The target is a VbhA antitoxin domain-containing protein from Micrococcales, possibly just one domain of it.

Target sequence: MTGNSQQPAADVAARRRIVEEAVHSSELEGLAVSSETLQDAEEYINGEIDAHELVTRTRARHGLD

Starting antibody Fv: VH: QVQLVQSGAEVKKPGSSVKVSCKASGGSITSQLISWVRQAPGQGLEWMGWIVLLFGKTNYAQKFQGRVIITADESSNTAYMELNSLKSEDTAVYYCAKRRSYSRSSSSDSPSDTLDIWGQGTMVTVSS VL: DIVLTQTPLSLPVSLGDQASISCRSSQSVLQSNGNTNLHWYLQKPGQSPKLLIYKVSNRASGVPDRFSGSGSGTDFTLKISRVEAEDLGVYFCSQSDDLGIYTFGAGTKLELK

Backbone model:
Amino acid sequence: MTGNSQQPAADVAARRRIVEEAVHSSELEGLAVSSETLQDAEEYINGEIDAHELVTRTRARHGLD
Amino acid sequence: QVQLVQSGAEVKKPGSSVKVSCKASGGSITSQLISWVRQAPGQGLEWMGWIVLLFGKTNYAQKFQGRVIITADESSNTAYMELNSLKSEDTAVYYCAKRRSYSRSSSSDSPSDTLDIWGQGTMVTVSS
Amino acid sequence: DIVLTQTPLSLPVSLGDQASISCRSSQSVLQSNGNTNLHWYLQKPGQSPKLLIYKVSNRASGVPDRFSGSGSGTDFTLKISRVEAEDLGVYFCSQSDDLGIYTFGAGTKLELK
């Protein structure tokens, strides 16, 4: 069950802005953000995972490569 | 409006480790890239690495690869730099820094990779 | 890593003088997208560095127009048209490459004669 199906639109918009800034910062430093990371970020935006889980998934992806 | 406040000065023995914190106020650092730069007494600036907090992605200067660990804790709005196997030449002021947050129109305003906001610095002294 | 060489390392001046500081890179810092990520910082005694000029010639917010930057390729210059007491300190150039690796020049100390 998604615990975030009732997330207020303001909270979703705030998390989307956070993701957009992080992608922008990464690209300014020459980092391509993978489509897999962007998919996880959409779950964060929708409130299905928190920032800790997003970071955990991204680290696991890079650490296994 | 974002300010970076660092942990206090430390005195360490050779072979030990230090972990310096960098806490943001006036805004979340979750979307930010935080850089760490050090300066030995009377010397120039030396880049150590950076982290993109939301993605946990790090990049380290080759000189520090294997000795430096840069981390972040979103819940406390804090980034950390840990330097292991300390030597006397690691005596320095350690700074965290970031560029100004992306928050406005796409007009040519803020630079891409500059360090516009700096913490106050943390003196780490390594002596026996 | 790209090495940035600043000259002079010490620049004694009188207030009101024009000052000129050079930064030379070991290889071109022109990126394939046409950007040159060469920046200038001022560090006053006991303070953190402060951004002055970004991308060669753009003044950061609040920086007076007596500061100007110029250059291309491997040769870059910071000029101060009329030095004021608040301009004293150490000036650093910096660059970052396409891999996000930063380097700094060794610094130029602007000090009174």
């Amino acid at each position: 069950m998604t615990g975030n199906s009732q997330q207020p639109a303001a909270d979703v918009a705030a998390r989307r802005r956070i993701v957009e800034e992080a992608v922008h910062s990464s690209e300014l430093e020459g980092l391509a953000v993978s489509s897999e990371t962007l998919q996880d970020a959409e779950e964060y935006i929708n409130g299905e995972i928190d920032a800790h889980e997003l970071v955990t998934r991204t680290r696991a992806r890079h650490g296994l490569d | 409006q974002v300010q970076l406040v660092q942990s206090g000065a430390e005195v360490k023995k050779p072979g030990s480790s230090v972990k310096v914190s960098c806490k943001a106020s006036g805004g979340s650092i979750t979307s930010q890239l935080i850089s760490w730069v050090r300066q030995a007494p009377g010397q120039g600036l030396e880049w150590m690495g950076w982290i993109v907090l939301l993605f946990g992605k790090t990049n380290y200067a080759q000189k520090f690869q294997g000795r430096v660990i840069i981390t972040a804790d979103e819940s406390s709005n804090t980034a950390y730099m840990e330097l292991n196997s300390l030597k006397s030449e690691d005596t320095a002021v350690y700074y965290c820094a970031k560029r100004r947050s992306y928050s406005r129109s796409s007009s040519s305003d803020s630079p891409s990779d500059t360090l516009d906001i700096w913490g106050q610095g943390t003196m780490v002294t390594v002596s026996s | 890593d790209i090495v940035l060489t600043q000259t002079p390392l010490s620049l004694p001046v009188s207030l009101g003088d024009q000052a000129s500081i050079s930064c030379r890179s070991s290889q071109s810092v022109l990126q394939s997208n046409g950007n040159t990520n060469l920046h200038w910082y001022l560090q006053k005694p006991g303070q953190s560095p402060k951004l002055l000029i970004y991308k060669v010639s753009n003044r950061a917010s609040g920086v007076p127009d007596r500061f100007s930057g110029s250059g291309s390729g491997t040769d870059f210059t910071l000029k101060i048209s009329r030095v004021e007491a608040e301009d004293l300190g150490v000036y650093f150039c910096s660059q970052s490459d396409d891999l996000g690796i930063y380097t700094f020049g060794a610094g130029t100390k602007l000090e009174l004669k």

The site is mostly helical. At the start, heavy-chain CDR-H2 covers a largely nonpolar patch around target I18, A22 and Y44, while other loops meet target E21, S25, L28 and E29. Numbering runs sequentially along each chain. All structures are models, and the effects on binding are predicted from them, not measured.

## Mutant 1

The heavy-chain substitutions are T30->V, L54->F and S112->A. T30 touches target I18, L54 nestles among I18, V19, A22, Y44 and L54, and S112 grazes L28. The combination is predicted to be harmful. No reliable complex emerges; phenylalanine may crowd the patch, but its effect is not isolated.

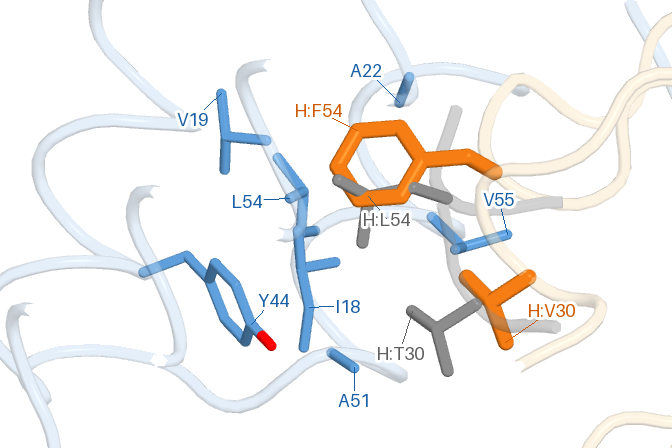
Heavy-chain L54->F and T30->V near target I18, A22 and Y44, with old side chains gray, new ones orange and target residues blue. These views use one predicted model apiece and draw its polar contacts as dashes; the text follows the consensus of the predictions, so the two can differ.

## Mutant 2

Light-chain G100->V replaces a CDR-L3 glycine that brushes target E29. The substitution is predicted to be harmful. The binding mode becomes uncertain, perhaps because a branched side chain fits this loop poorly.

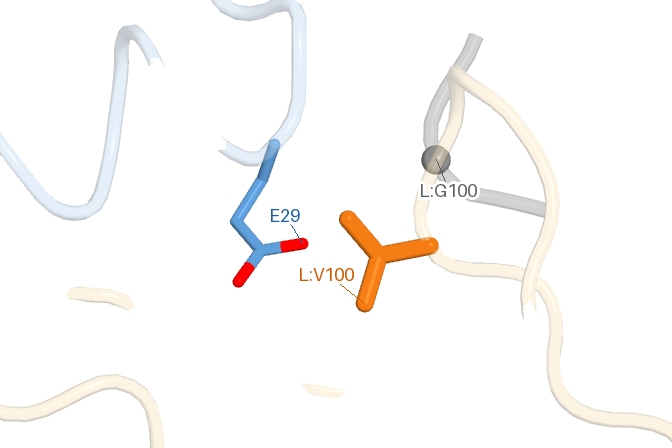
Light-chain G100->V beside target E29.

## Mutant 3

This mutant combines heavy-chain L54->F, F55->S and S112->F. L54 fills the nonpolar patch, F55 lies against target A22, V23, V33 and T37, and S112 skims L28. Together they are predicted to be harmful. The model cannot place the antibody reliably, plausibly because both hydrophobic CDR-H2 residues change.

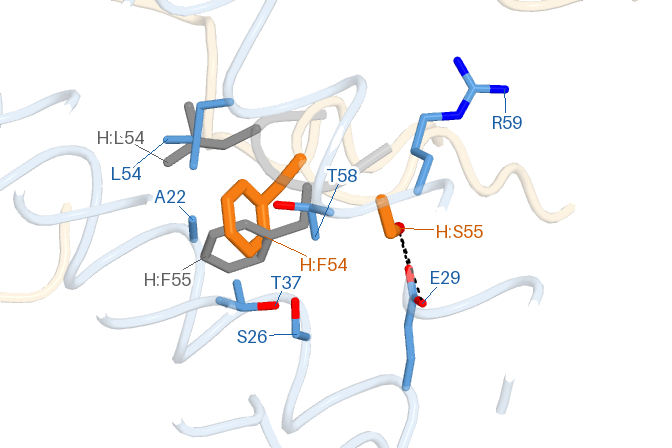
Heavy-chain L54->F and F55->S near target A22, T37 and L54.

## Mutant 4

Heavy-chain R99->K is paired with light-chain Y102->K. The arginine hydrogen-bonds to target S25 and touches L28, while the tyrosine packs against and hydrogen-bonds to E29. The pair is predicted to be helpful and becomes the parent.

Heavy-chain K99 keeps both contacts and packs closer to S25, and light-chain K102 forms a salt bridge with E29. Heavy-chain Q32 and the heavy-chain Y102 backbone gain hydrogen bonds to target E21. Charge pairing is a likely contributor, though neither lysine is tested alone.

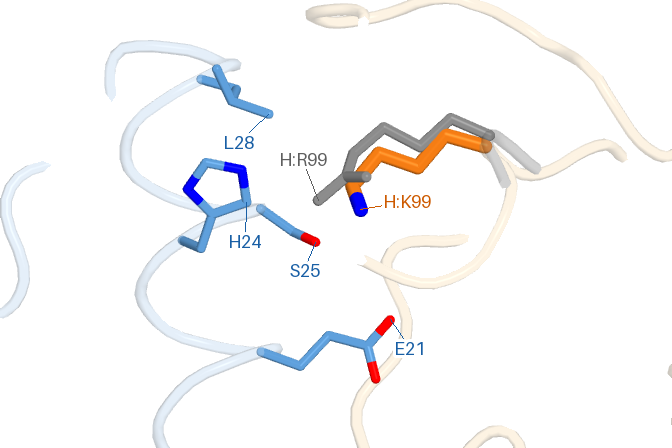
Heavy-chain R99->K near target S25 and L28.

## Mutant 5

Heavy-chain S31->T alters a CDR-H1 serine that touches target I18 and hydrogen-bonds to E21. It is predicted to be very harmful. No dependable pose remains. Threonine keeps the hydroxyl, so its extra methyl may not fit against the helix.

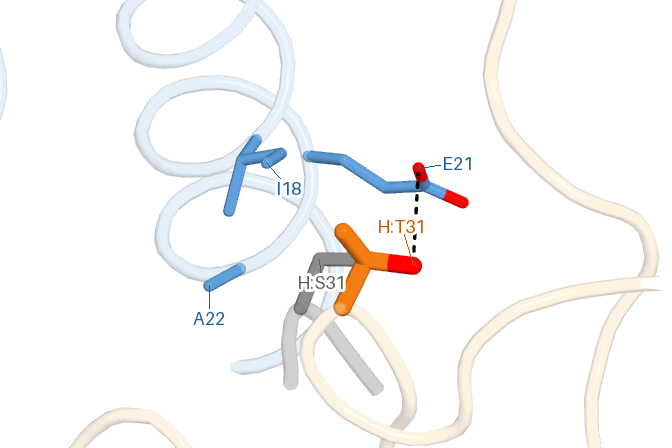
Heavy-chain S31->T near target I18, E21 and A22.

## Mutant 6

Heavy-chain F55->K, R104->V and S112->N come together. F55 covers target A22, V23, V33 and T37, R104 has no lasting contact, and S112 grazes L28. The set is predicted to be strongly harmful. The complex is poorly defined, and a charge placed on a nonpolar surface is one possible cause.

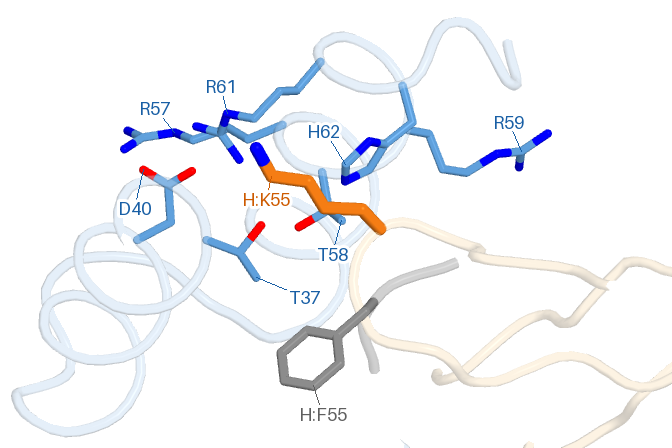
Heavy-chain F55->K, laid onto the parent's pose, near target T37, T58 and H62.

## Mutant 7

Heavy-chain K57->R changes a CDR-H2 lysine resting on target L31 and H62. It is predicted to be very helpful and is carried forward.

Arginine retains those contacts, reaches target T58 and hydrogen-bonds to H62. Heavy-chain F55 also reaches T58, although heavy-chain K99 loses its hydrogen bond to S25. With the charge unchanged, the gain probably comes from the broad guanidinium group, which can pack and donate hydrogen bonds at once.

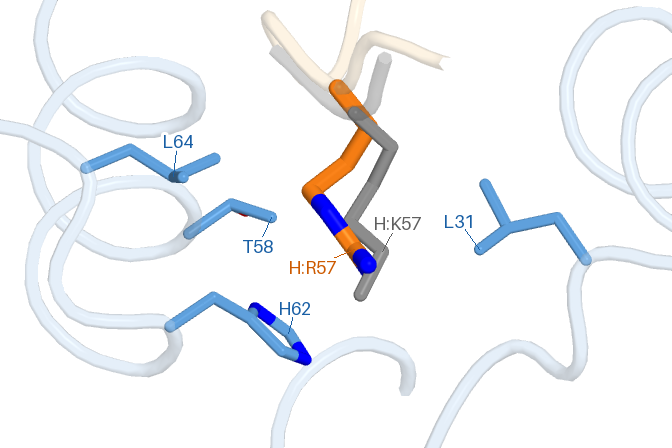
Heavy-chain K57->R near target L31, T58 and H62.

## Mutant 8

Light-chain G100->A adds a methyl where the parent's glycine makes a backbone-to-backbone hydrogen bond with target E29. This is predicted to be harmful. Alanine touches E29 but loses the bond, suggesting that glycine's flexibility helps this parent form it.

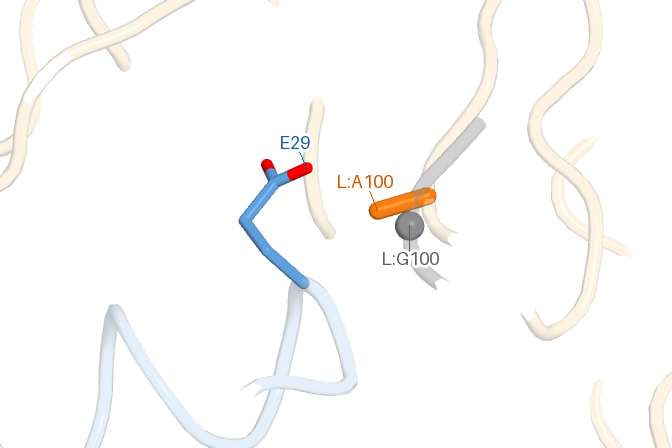
Light-chain G100->A beside target E29.

## Mutant 9

Heavy-chain W50->Y accompanies light-chain N37->I. The tryptophan lies against target E29 and L31, and the asparagine only brushes L28. The pairing is predicted to be highly harmful. No trustworthy pose results; the smaller ring may cover L31 less well, but the isoleucine could also be responsible.

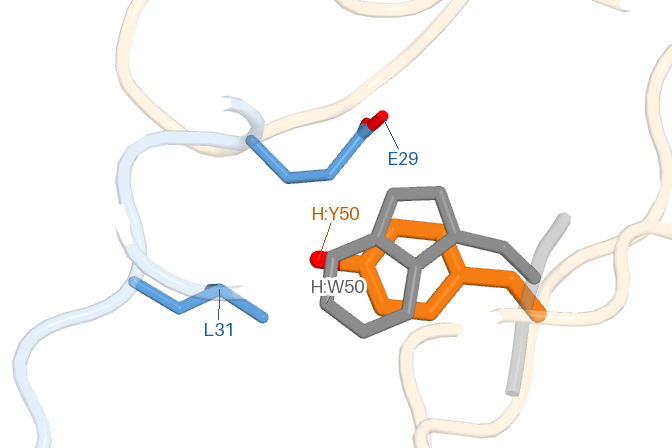
Heavy-chain W50->Y near target E29 and L31.

## Mutant 10

Heavy-chain S31->T is tried on the parent that carries R57, where the serine still touches target I18 and hydrogen-bonds to E21. Again it is predicted to be very harmful. The placement is unresolved, reinforcing the inference that space here is tight.

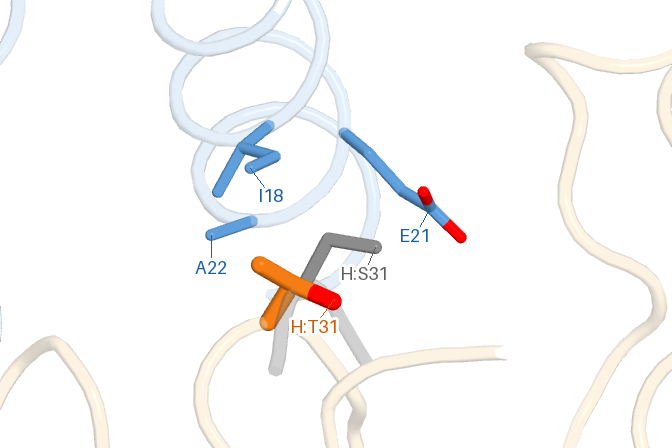
Heavy-chain S31->T beside target I18, E21 and A22.

## Mutant 11

Heavy-chain R104->G joins light-chain L99->D. The arginine skims target R17 and E20, and the leucine skims E29. The substitutions are predicted to be harmless, with about the same result as the parent, which is kept. Glycine makes no lasting contact and aspartate only grazes E29, so both positions appear peripheral in this parent.

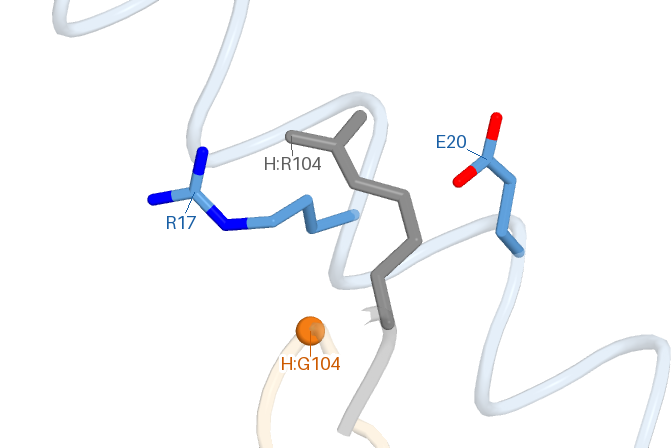
Heavy-chain R104->G near target R17 and E20.

## Mutant 12

Heavy-chain V52->T and D113->R are combined with light-chain G100->A. V52 lightly touches target A22, S26 and L31, D113 sits against the like-charged E29, and G100 hydrogen-bonds to the E29 backbone. The combination is predicted to be helpful, and all three enter the parent.

R113 lies along E29 and hydrogen-bonds to the L28 backbone, A100 meets L31, and T52 just grazes S26. Heavy-chain R57 and T58 gain hydrogen bonds to the target A32 backbone and R59, respectively. Heavy-chain S31 shifts from I18 to A22, and both it and heavy-chain Q32 lose their hydrogen bonds to E21. Relief of charge repulsion is a plausible explanation, though unisolated. Alanine, unfavorable alone earlier, may suit the shifted interface or simply be outweighed.

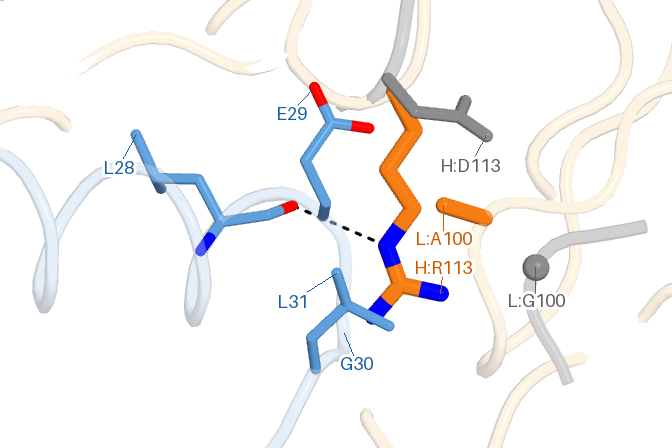
Heavy-chain D113->R and light-chain G100->A near target L28, E29 and L31, with the old binder laid onto the new pose.

## Mutant 13

Heavy-chain L54->V shortens the side chain lodged among target I18, V19, A22, Y44 and L54. The change is predicted to be very harmful. Valine reaches only I18 and A22, probably leaving the patch underfilled. Heavy-chain F55 picks up target V23, but heavy-chain K99 loses the salt bridge it makes with E29 in the parent.

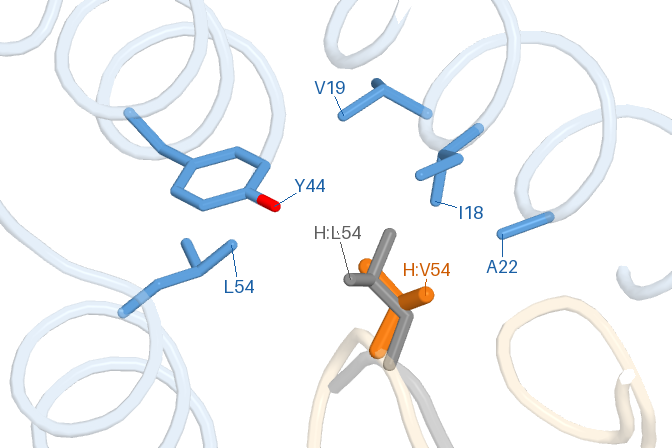
Heavy-chain L54->V near target I18, V19, A22, Y44 and L54.

## Mutant 14

Heavy-chain R57->K, K99->R and R113->D restore starting residues. R57 touches target H62 and hydrogen-bonds to the A32 backbone; K99 bonds with S25 and E29 and touches L28; R113 engages L28 and E29. Reverting them is predicted to be strongly harmful.

K57 only brushes H62, R99 keeps just L28, and D113 again puts negative charge beside E29. Heavy-chain F55 loses target L54, and heavy-chain G56 loses its backbone hydrogen bond to R59. The CDR-H1 hydrogen bonds to E21 return, but apparently cannot compensate.

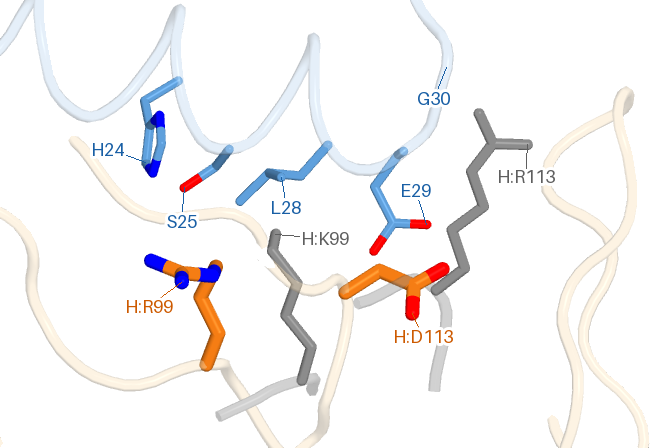
Heavy-chain K99->R and R113->D near target S25, L28 and E29.

## Mutant 15

Heavy-chain R113->P replaces the arginine that lies along target E29 and hydrogen-bonds to the L28 backbone. Proline is predicted to be very harmful. The model finds no convincing pose. Proline has neither a charge nor a hydrogen-bond donor, and it may also distort CDR-H3.

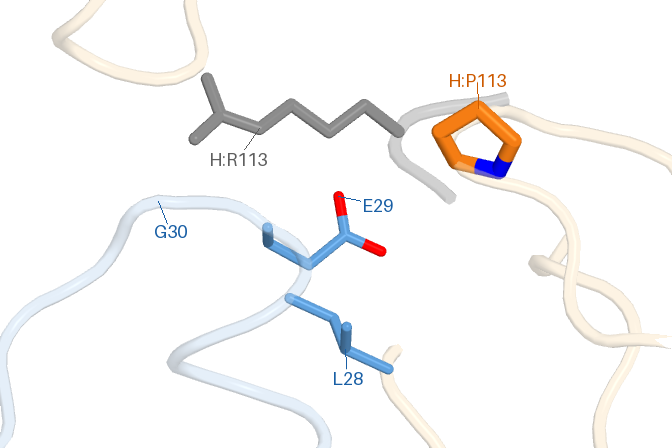
Heavy-chain R113->P, laid onto the parent's pose, near target L28, E29 and G30.

## Mutant 16

Heavy-chain F55->L exchanges a ring that now covers target A22, T37, L54 and T58. This is predicted to be highly harmful. Leucine keeps only A22, and light-chain A100 loses target L31. Hydrophobicity alone seems insufficient: spanning this surface probably takes the ring's reach.

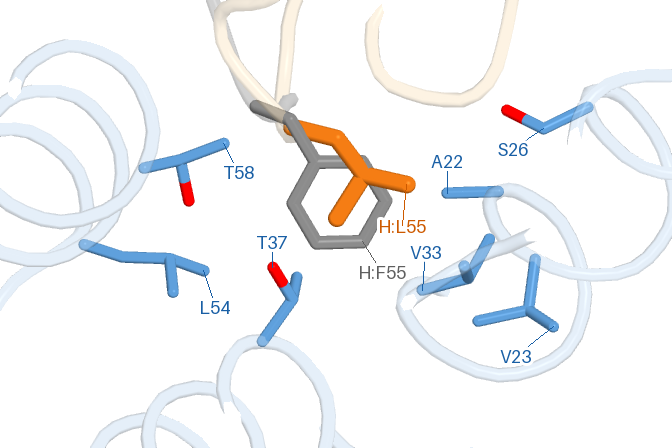
Heavy-chain F55->L near target A22, T37, L54 and T58.

## Mutant 17

Heavy-chain L33->Y is made with heavy-chain S103->N. The leucine rests on target E29, and the serine grazes H24. Jointly they are predicted to be very harmful. The pose is uncertain; tyrosine may crowd the residues around E29, though the two effects cannot be separated.

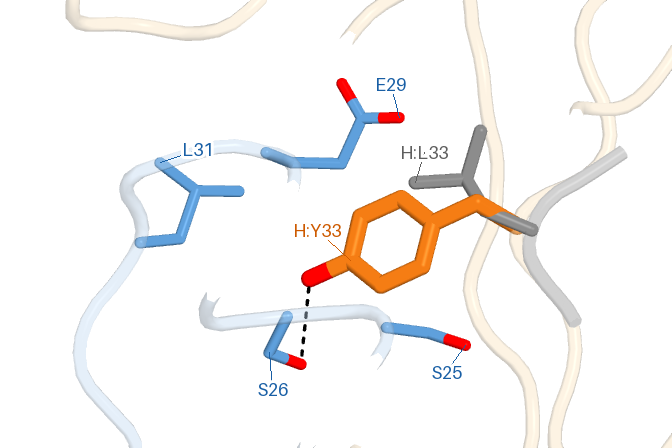
Heavy-chain L33->Y near target S25, E29 and L31.

## Final design

Mutant 12 is the best overall, with a confidently modelled interface and a large predicted gain over the start. It carries heavy-chain V52->T, K57->R, R99->K and D113->R, plus light-chain G100->A and Y102->K.

Final sequence: VH: QVQLVQSGAEVKKPGSSVKVSCKASGGSITSQLISWVRQAPGQGLEWMGWITLLFGRTNYAQKFQGRVIITADESSNTAYMELNSLKSEDTAVYYCAKKRSYSRSSSSDSPSRTLDIWGQGTMVTVSS VL: DIVLTQTPLSLPVSLGDQASISCRSSQSVLQSNGNTNLHWYLQKPGQSPKLLIYKVSNRASGVPDRFSGSGSGTDFTLKISRVEAEDLGVYFCSQSDDLAIKTFGAGTKLELK

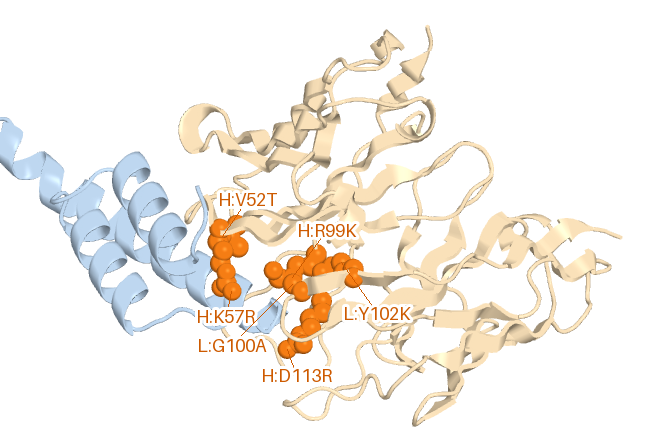
The final complex, with the target pale blue, the binder pale orange and side chains that differ from the start as orange spheres.

The predictions favor a close hydrophobic fit from CDR-H2: leucine at heavy-chain 54 for target I18, V19, A22, Y44 and L54, and phenylalanine at heavy-chain 55 for A22, T37, L54 and T58. Smaller hydrophobic replacements fare much worse at both. Heavy-chain 57 prefers arginine to lysine, reaching target H62 and the A32 backbone.

Around target E29, they favor positive charge: heavy-chain K99 and R113 and light-chain K102, although each was introduced alongside other substitutions. Heavy-chain L33 and W50, against E29 and L31, are best retained, on evidence from combined changes only.

Heavy-chain 31 favors serine over threonine, and light-chain 100 favors a small residue, with alanine accepted only in combination. Heavy-chain 104 seems tolerant in an earlier parent, though its arginine pairs with target E20 in the final model. The predictions argue against proline at heavy-chain 113, valine at light-chain 100 and, less directly, an acidic side chain pressed against E29.